Designing a minibinder against the thioesterase THEM4

The target is the acyl-coenzyme A thioesterase THEM4 from Actinomycetes, or possibly a single domain of it. The binding site spans its N-terminal strand, a largely hydrophobic helix, and neighbouring loops and helices.

Target sequence: MVAVHVFDGRHRGAPGIAHGGAVVTVLDDMVGMLLYVVGEMAVTRKLDTEFFAPVLLGTRYEVSADLVSRTGRKLKVRAELREATTGQRVASAVGLFIVVTLEHFTSTLGKSSPNHVVETAIPQQVSDHDDTPTTH

Starting binder, 90 residues: GFGVAPGGEENLLQNARDAREVAAGPLFADPAARRELLRLADEFERTARGFDRLSDEEQRRRLRELERIAARMEEFVVRVMLARLRARQQ

Computed backbone of the complex, before any changes:
Amino acid sequence: MVAVHVFDGRHRGAPGIAHGGAVVTVLDDMVGMLLYVVGEMAVTRKLDTEFFAPVLLGTRYEVSADLVSRTGRKLKVRAELREATTGQRVASAVGLFIVVTLEHFTSTLGKSSPNHVVETAIPQQVSDHDDTPTTH
Amino acid sequence: GFGVAPGGEENLLQNARDAREVAAGPLFADPAARRELLRLADEFERTARGFDRLSDEEQRRRLRELERIAARMEEFVVRVMLARLRARQQ
């Protein structure tokens, strides 16, 4: 599964560079979408992230995710972030997920969307920050 | 999930494409369920088009609307998955 992503100033960490938390969120979202595409609901047991190069604001990236293995209820998934023009890998994540039972699934439903029905999916960031000008 | 991805119109349109990919998958083999998810994806795309031309205030309003559509998509996916889990346990 492959998607395009561009980081903008709402994601900034250092000047011109995306915040590491924003990169992790994009990789985790891609993994969640892969699980929906293959028809599984699972909770995140572990997500190991590596960074290989700075992730630049305004640059087009390709995010990909693949199911590496399935053993019983354990799913191993790999996601990668690559610069779209050069193919340079700038970040990756390897996730271990546990397929949920009906009982677990129903106990985690609430009014908030369980983005994945995973306990660790905490989207904290990057949506509407601001740039709220106080300097007026 | 179907989070509203920050980063402008291109990212928003990618969210609609991702939803369509889920609709084409095995979870949505039932045609009625697939059609409903595709309808929500079309609504999301229509609402996202033109985003980059909006003022900052209009963008914030439109993001709230997009978030509501994304929440409906996710709730629907969860409902379909729950029905699938129930069918497997009976």

All structures and outcomes here are computer predictions, and no binding has been measured.

In the starting model, the binder's first helix lies along target residues M1 to V6, while its third helix meets target Y36, M41, L102 and F105. Each variant is made from, and compared with, the best design so far, called the parent sequence. Mutations always refer to the binder.

The first variant is P26A/E57R. P26, in a loop, rests against target V38, while E57 in helix 3 has no stable partner on the target. The variant is predicted to bind much more weakly, and no reliable complex emerges. Losing proline's rigidity could matter, but the two mutations cannot be separated here.

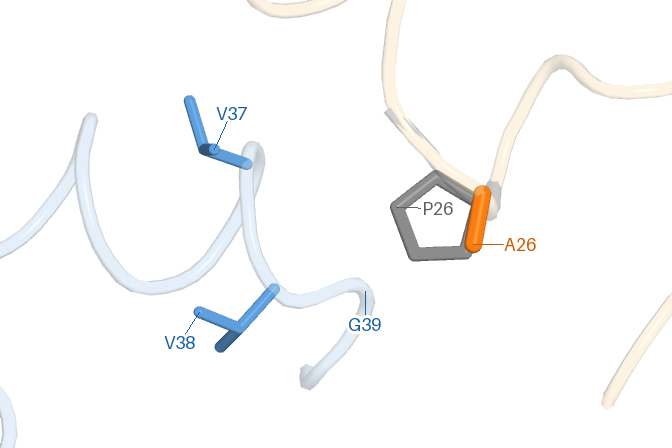
P26A overlaid on the parent pose near target V37, V38 and G39, with the old side chain gray, the new one orange and target residues blue. Dashes in these pictures mark polar contacts in a single prediction; a bond that most other predictions lack is treated as absent in the text.

P6L/L82V alters a loop proline touching target H11 and a helix 3 leucine touching target L102 and F105. Predicted binding is about the same, so the parent sequence stays. L6 adds target H5 and T25, whereas the shorter V82 keeps only F105, so gain and loss may cancel.

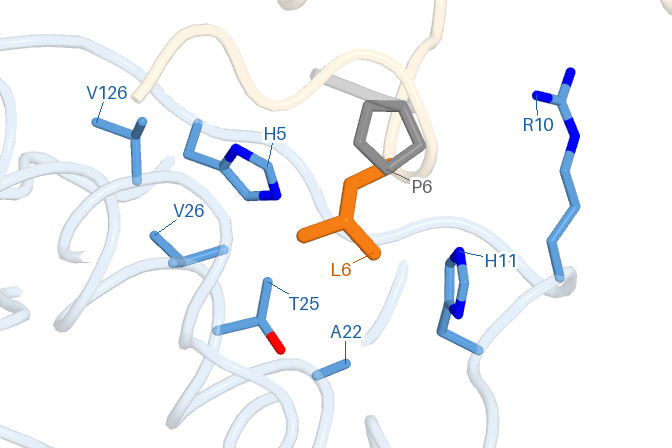
P6L beside target H5, H11 and T25.

E21L/E74R replaces two glutamates: E21 in helix 1 lies against target M1, and E74 in helix 3 grazes target Y36. This pair is predicted to bind far more weakly. With no dependable pose, contacts offer no explanation, although the shift toward positive charge may contribute.

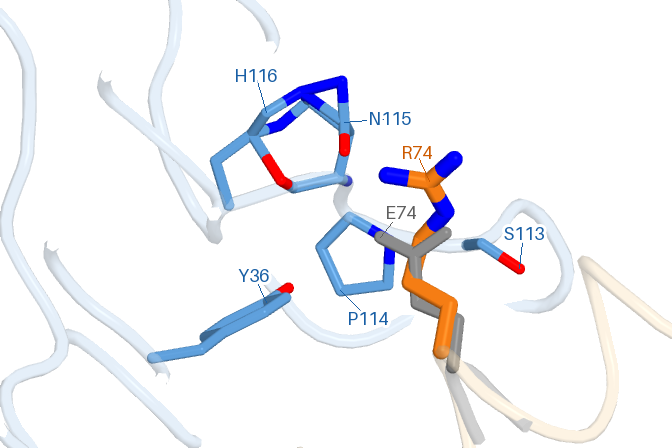
E74R overlaid on the parent pose near target Y36 and S113 to H116.

In F2L/E10Q/V77S/V78A, the original F2 touches target M33 and Y36, and E10 forms a salt bridge with target R60. In helix 3, V77 meets target Y36, and V78 brushes target M41 and F105. The variant is predicted to bind much more weakly and cannot be placed with confidence. Trimming hydrophobic side chains while removing a charge pair probably costs too much.

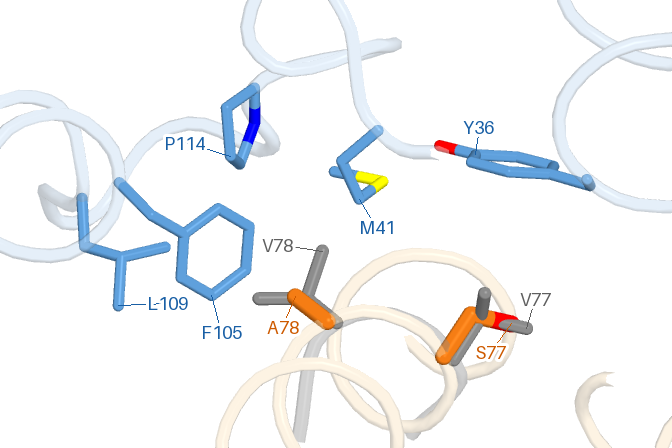
V77S and V78A overlaid on the parent pose near target Y36, M41 and F105.

P6A returns to the proline beside target H11. Predicted binding is essentially unchanged, and the mutation is not kept. A6 touches target R10 instead. Since leucine is also tolerated, this position appears undemanding.

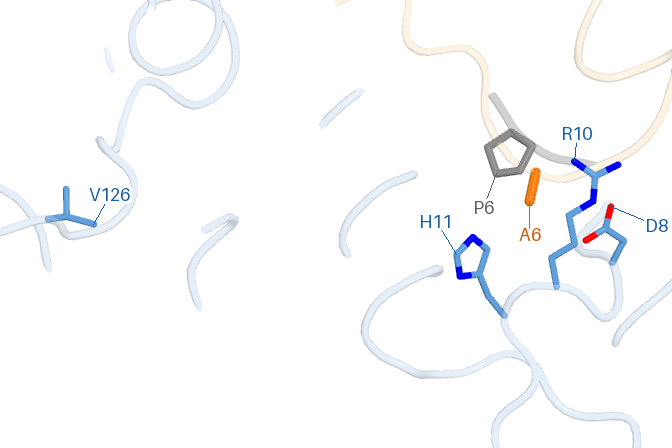
P6A beside target D8, R10 and H11.

P6A/G7P/P26A/E43R combines two earlier mutations, at prolines touching target H11 and V38, with two new ones. The G7 backbone hydrogen-bonds to target D8, while E43 in helix 2 has no lasting target contact. The combination is predicted to bind more tightly and becomes the parent sequence. In a shifted pose, P7 leans on target R10, and A26 forms a main-chain hydrogen bond with target V37. Proline may stiffen the opening loop, and alanine offers a backbone NH that proline lacks, but no single mutation can take the credit. P26A is evidently acceptable in this company.

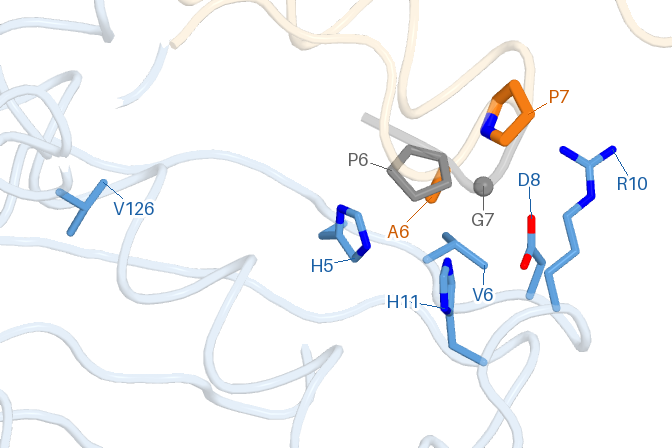
P6A and G7P beside target D8, R10 and H11.

Next comes N11F/A26G/R86E/R88Q. N11 in helix 1 and A26 hydrogen-bond to the backbone of target V6 and V37, respectively. In helix 3, R86 skims target L102, and R88 pairs with target E40. The result is predicted to bind far more weakly, with no trustworthy pose. Phenylalanine cannot reproduce asparagine's side-chain hydrogen bond, nor glutamine a salt bridge, and either loss could contribute.

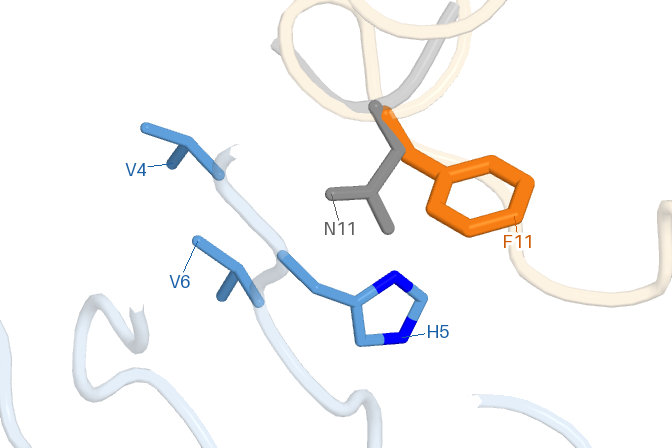
N11F overlaid on the parent pose near target V4, H5 and V6.

A71S/E75L/M81F/L82Q lies entirely in helix 3. A71 and E75 only brush target H136, while M81 contacts target Y36 and M41, and L82 contacts target F105. This variant is predicted to bind much more weakly, and its placement is uncertain. A bulky ring at 81 or a polar amide at 82 may fit this surface poorly.

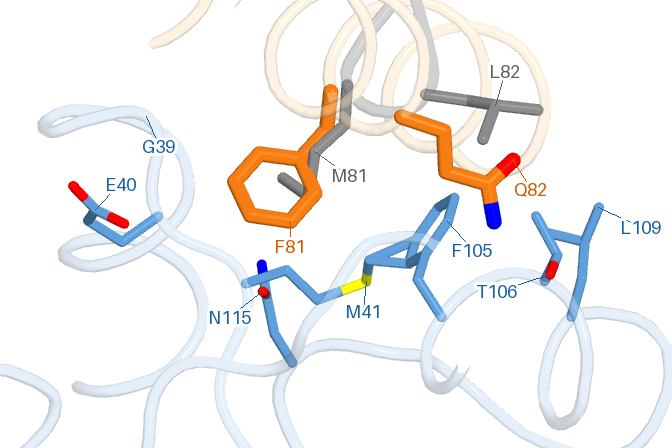
M81F and L82Q overlaid on the parent pose near target E40, M41 and F105.

E67R/M81H changes the same methionine, beside target Y36 and M41, along with a helix 3 glutamate that makes no regular target contact. Together they give a design predicted to bind far more weakly. No convincing complex is available to show which mutation is responsible.

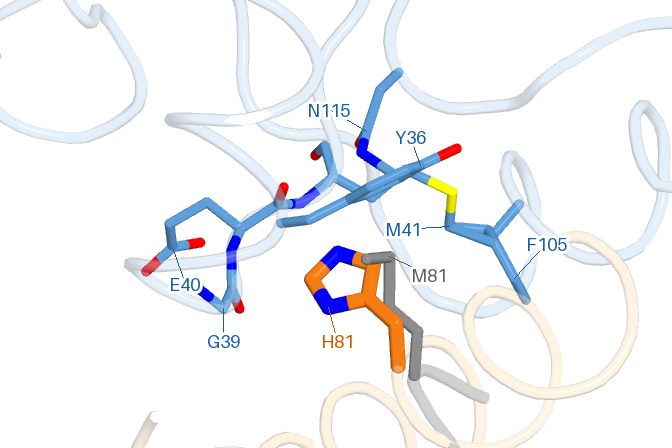
M81H overlaid on the parent pose near target Y36, E40 and M41.

F2L, now alone, replaces the loop phenylalanine lying against target M33 and Y36. The variant is predicted to bind much more weakly and lacks a well-defined pose. Because leucine is also hydrophobic, the likely requirement is the size and flat face of the aromatic ring, which suits methionine and tyrosine neighbours.

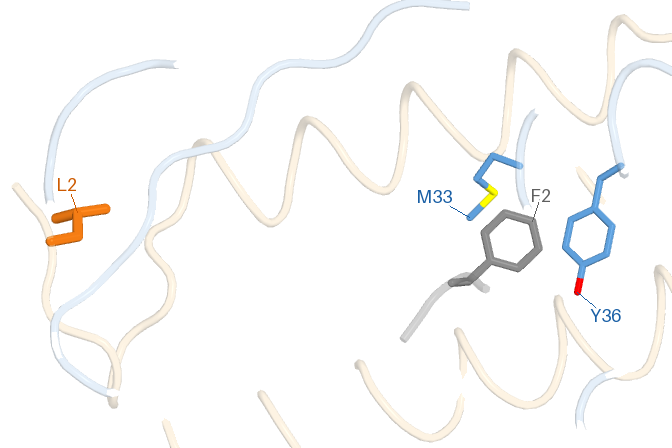
F2L overlaid on the parent pose near target M33 and Y36.

G1N/L27Q changes the terminal glycine, which lightly touches target D29, M33 and Y36, and a loop leucine resting on target G39. It is predicted to bind far more weakly, with no reliable placement. The terminus may need glycine's small size, or position 27 a nonpolar side chain.

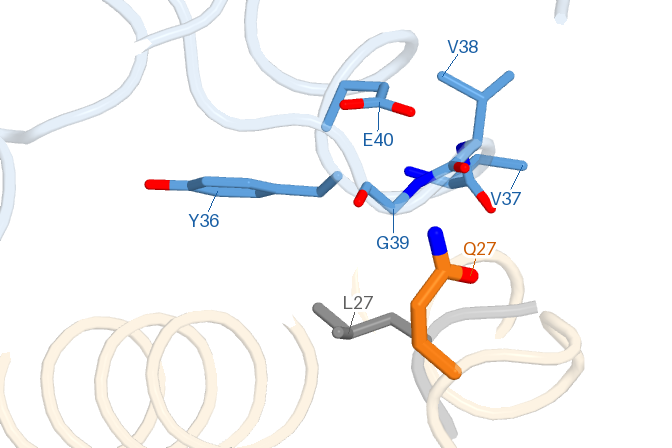
L27Q overlaid on the parent pose near target Y36 to E40.

In A5I/D18N, the original loop alanine just reaches target H11, and the helix 1 aspartate sits against target M1 and M33. The variant is predicted to bind more tightly, and both mutations are carried forward. N18 keeps the same partners, I5 has no consistent contact, and a shifted pose brings binder E74 into a hydrogen bond with target Y36. A neutral amide may suit the methionines better than a charge does, though the contacts do not settle this.

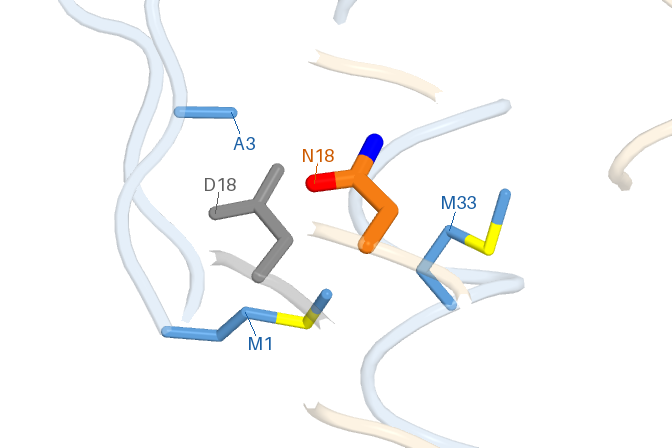
D18N beside target M1, A3 and M33.

M81H is now made alone, in a parent sequence whose M81 contacts target Y36, E40 and M41. It is predicted to bind more tightly and is retained. H81 lies against target M41 and V100 and hydrogen-bonds to the V100 backbone. The pose also moves, settling binder I5 against target H5, T25 and V26. Histidine probably helps by combining packing with a polar bond. The contrast with E67R/M81H could reflect either E67R or the different parent sequence.

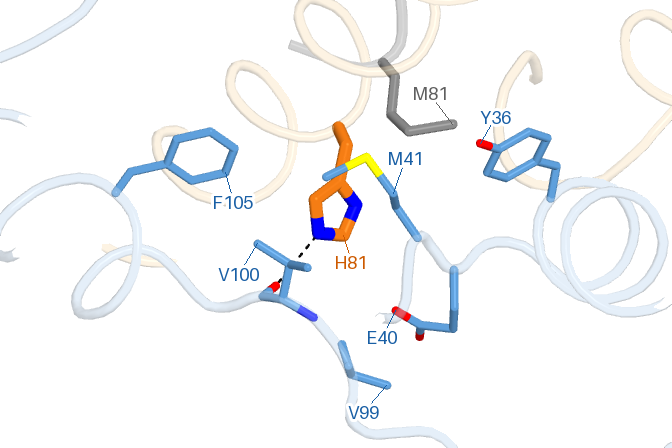
M81H beside target M41, V99 and V100.

L27W enlarges a loop residue that touches target Y36 and G39 and shares a main-chain hydrogen bond with Y36. With tryptophan, the binder is predicted to bind much more weakly. W27 keeps similar partners, but the pose shifts and binder I5 loses target H5, T25 and V26. The large ring seems to be accommodated at the expense of packing elsewhere.

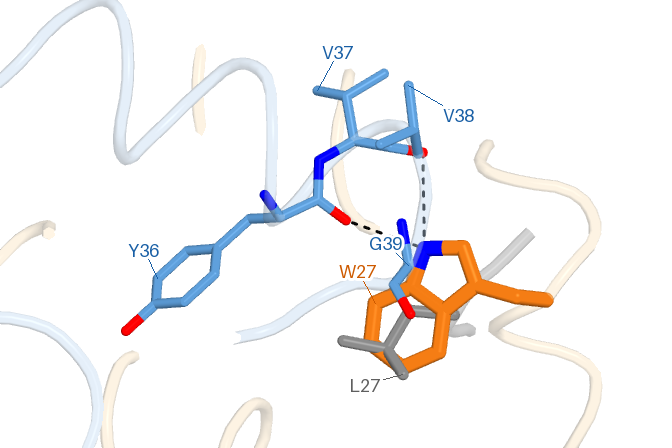
L27W near target Y36 to G39, with the parent overlaid on the new pose.

E10T/G25N/E75R/H81K alters the salt bridge from E10 to target R60 and the hydrogen bond from H81 to target V100. G25 grazes target V37, and E75 touches target T120. The variant is predicted to bind more weakly. T10 touches only target V6, and R75 loses its partner. N25 meets target V37, and K81 bonds to the backbone of target L35 and E40, but these gains apparently fail to repay the losses.

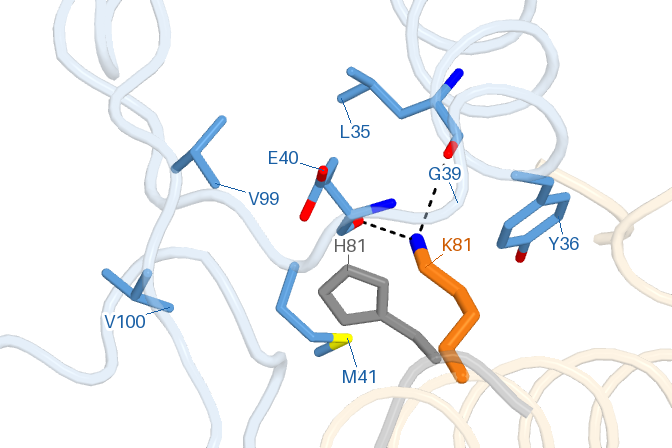
H81K beside target L35, E40, M41 and V100.

E21I/V77R replaces the glutamate on target M1 and the valine on target Y36. This design is predicted to bind far more weakly. Both new side chains make only glancing contacts, and in the altered pose binder F2 leaves target M33 and Y36. A long, charged arginine may be unable to fill valine's place, although both variants that change E21 fare badly.

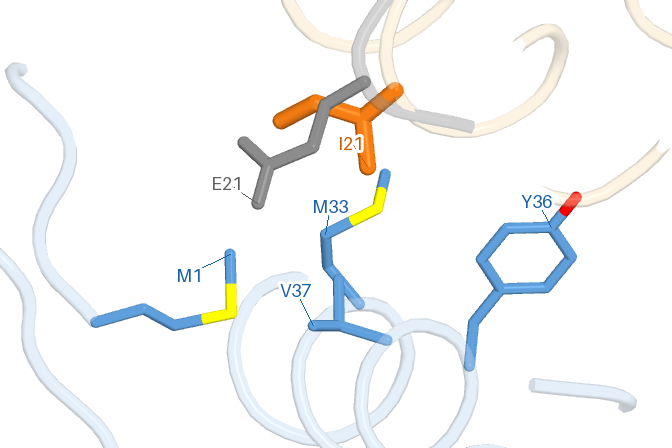
E21I near target M1, M33, Y36 and V37, with the parent overlaid on the new pose.

I5A/N18D/F76H/H81M restores three starting residues and changes F76, a helix 3 residue with no stable target partner. Beforehand, I5 touches target H5, T25 and V26, N18 touches target M1 and M33, and H81 bonds to target V100. The variant is predicted to bind much more weakly. A5 loses its contacts, D18 loses target M33, and M81 lacks the hydrogen bond. This fits the earlier gains, though F76H may also contribute.

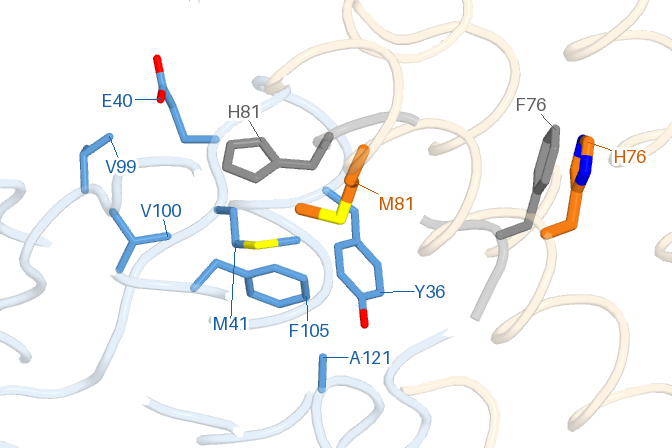
H81M and F76H with target Y36, M41, V100 and A121.

The best design therefore carries A5I/P6A/G7P/D18N/P26A/E43R/M81H. It is predicted to bind much more tightly than the starting binder, with a confidently modelled interface.

Final sequence: GFGVIAPGEENLLQNARNAREVAAGALFADPAARRELLRLADRFERTARGFDRLSDEEQRRRLRELERIAARMEEFVVRVHLARLRARQQ

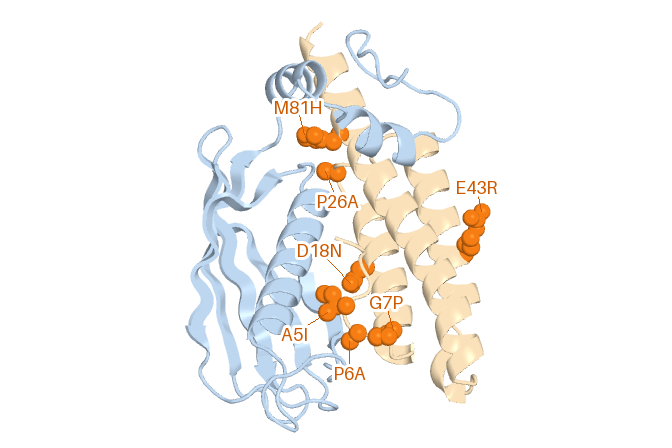
The final complex, with the target pale blue, the binder pale orange and the side chains that differ from the start as orange spheres.

The predictions favor a binder that surrounds the target's hydrophobic patch at M33, Y36 and M41 and hydrogen-bonds to nearby backbone. Single mutations give the clearest guidance: an aromatic ring at binder position 2, leucine rather than tryptophan at 27, and, in the improved background, histidine at 81. Combined mutations suggest, less firmly, isoleucine at 5, proline at 7, a neutral amide at 18 and alanine at 26, while position 6 is tolerant.

The models also favor keeping binder E10 opposite target R60, N11 and Q14 bonded to the target's N-terminal strand, and nonpolar residues at 77, 78, 82 and 85 against target Y36, M41, L102 and F105. They disfavor removing the ring at 2, adding bulk at 27, and combinations that make these nonpolar contacts polar or swap the glutamates at 21 and 74 for hydrophobic or positive residues.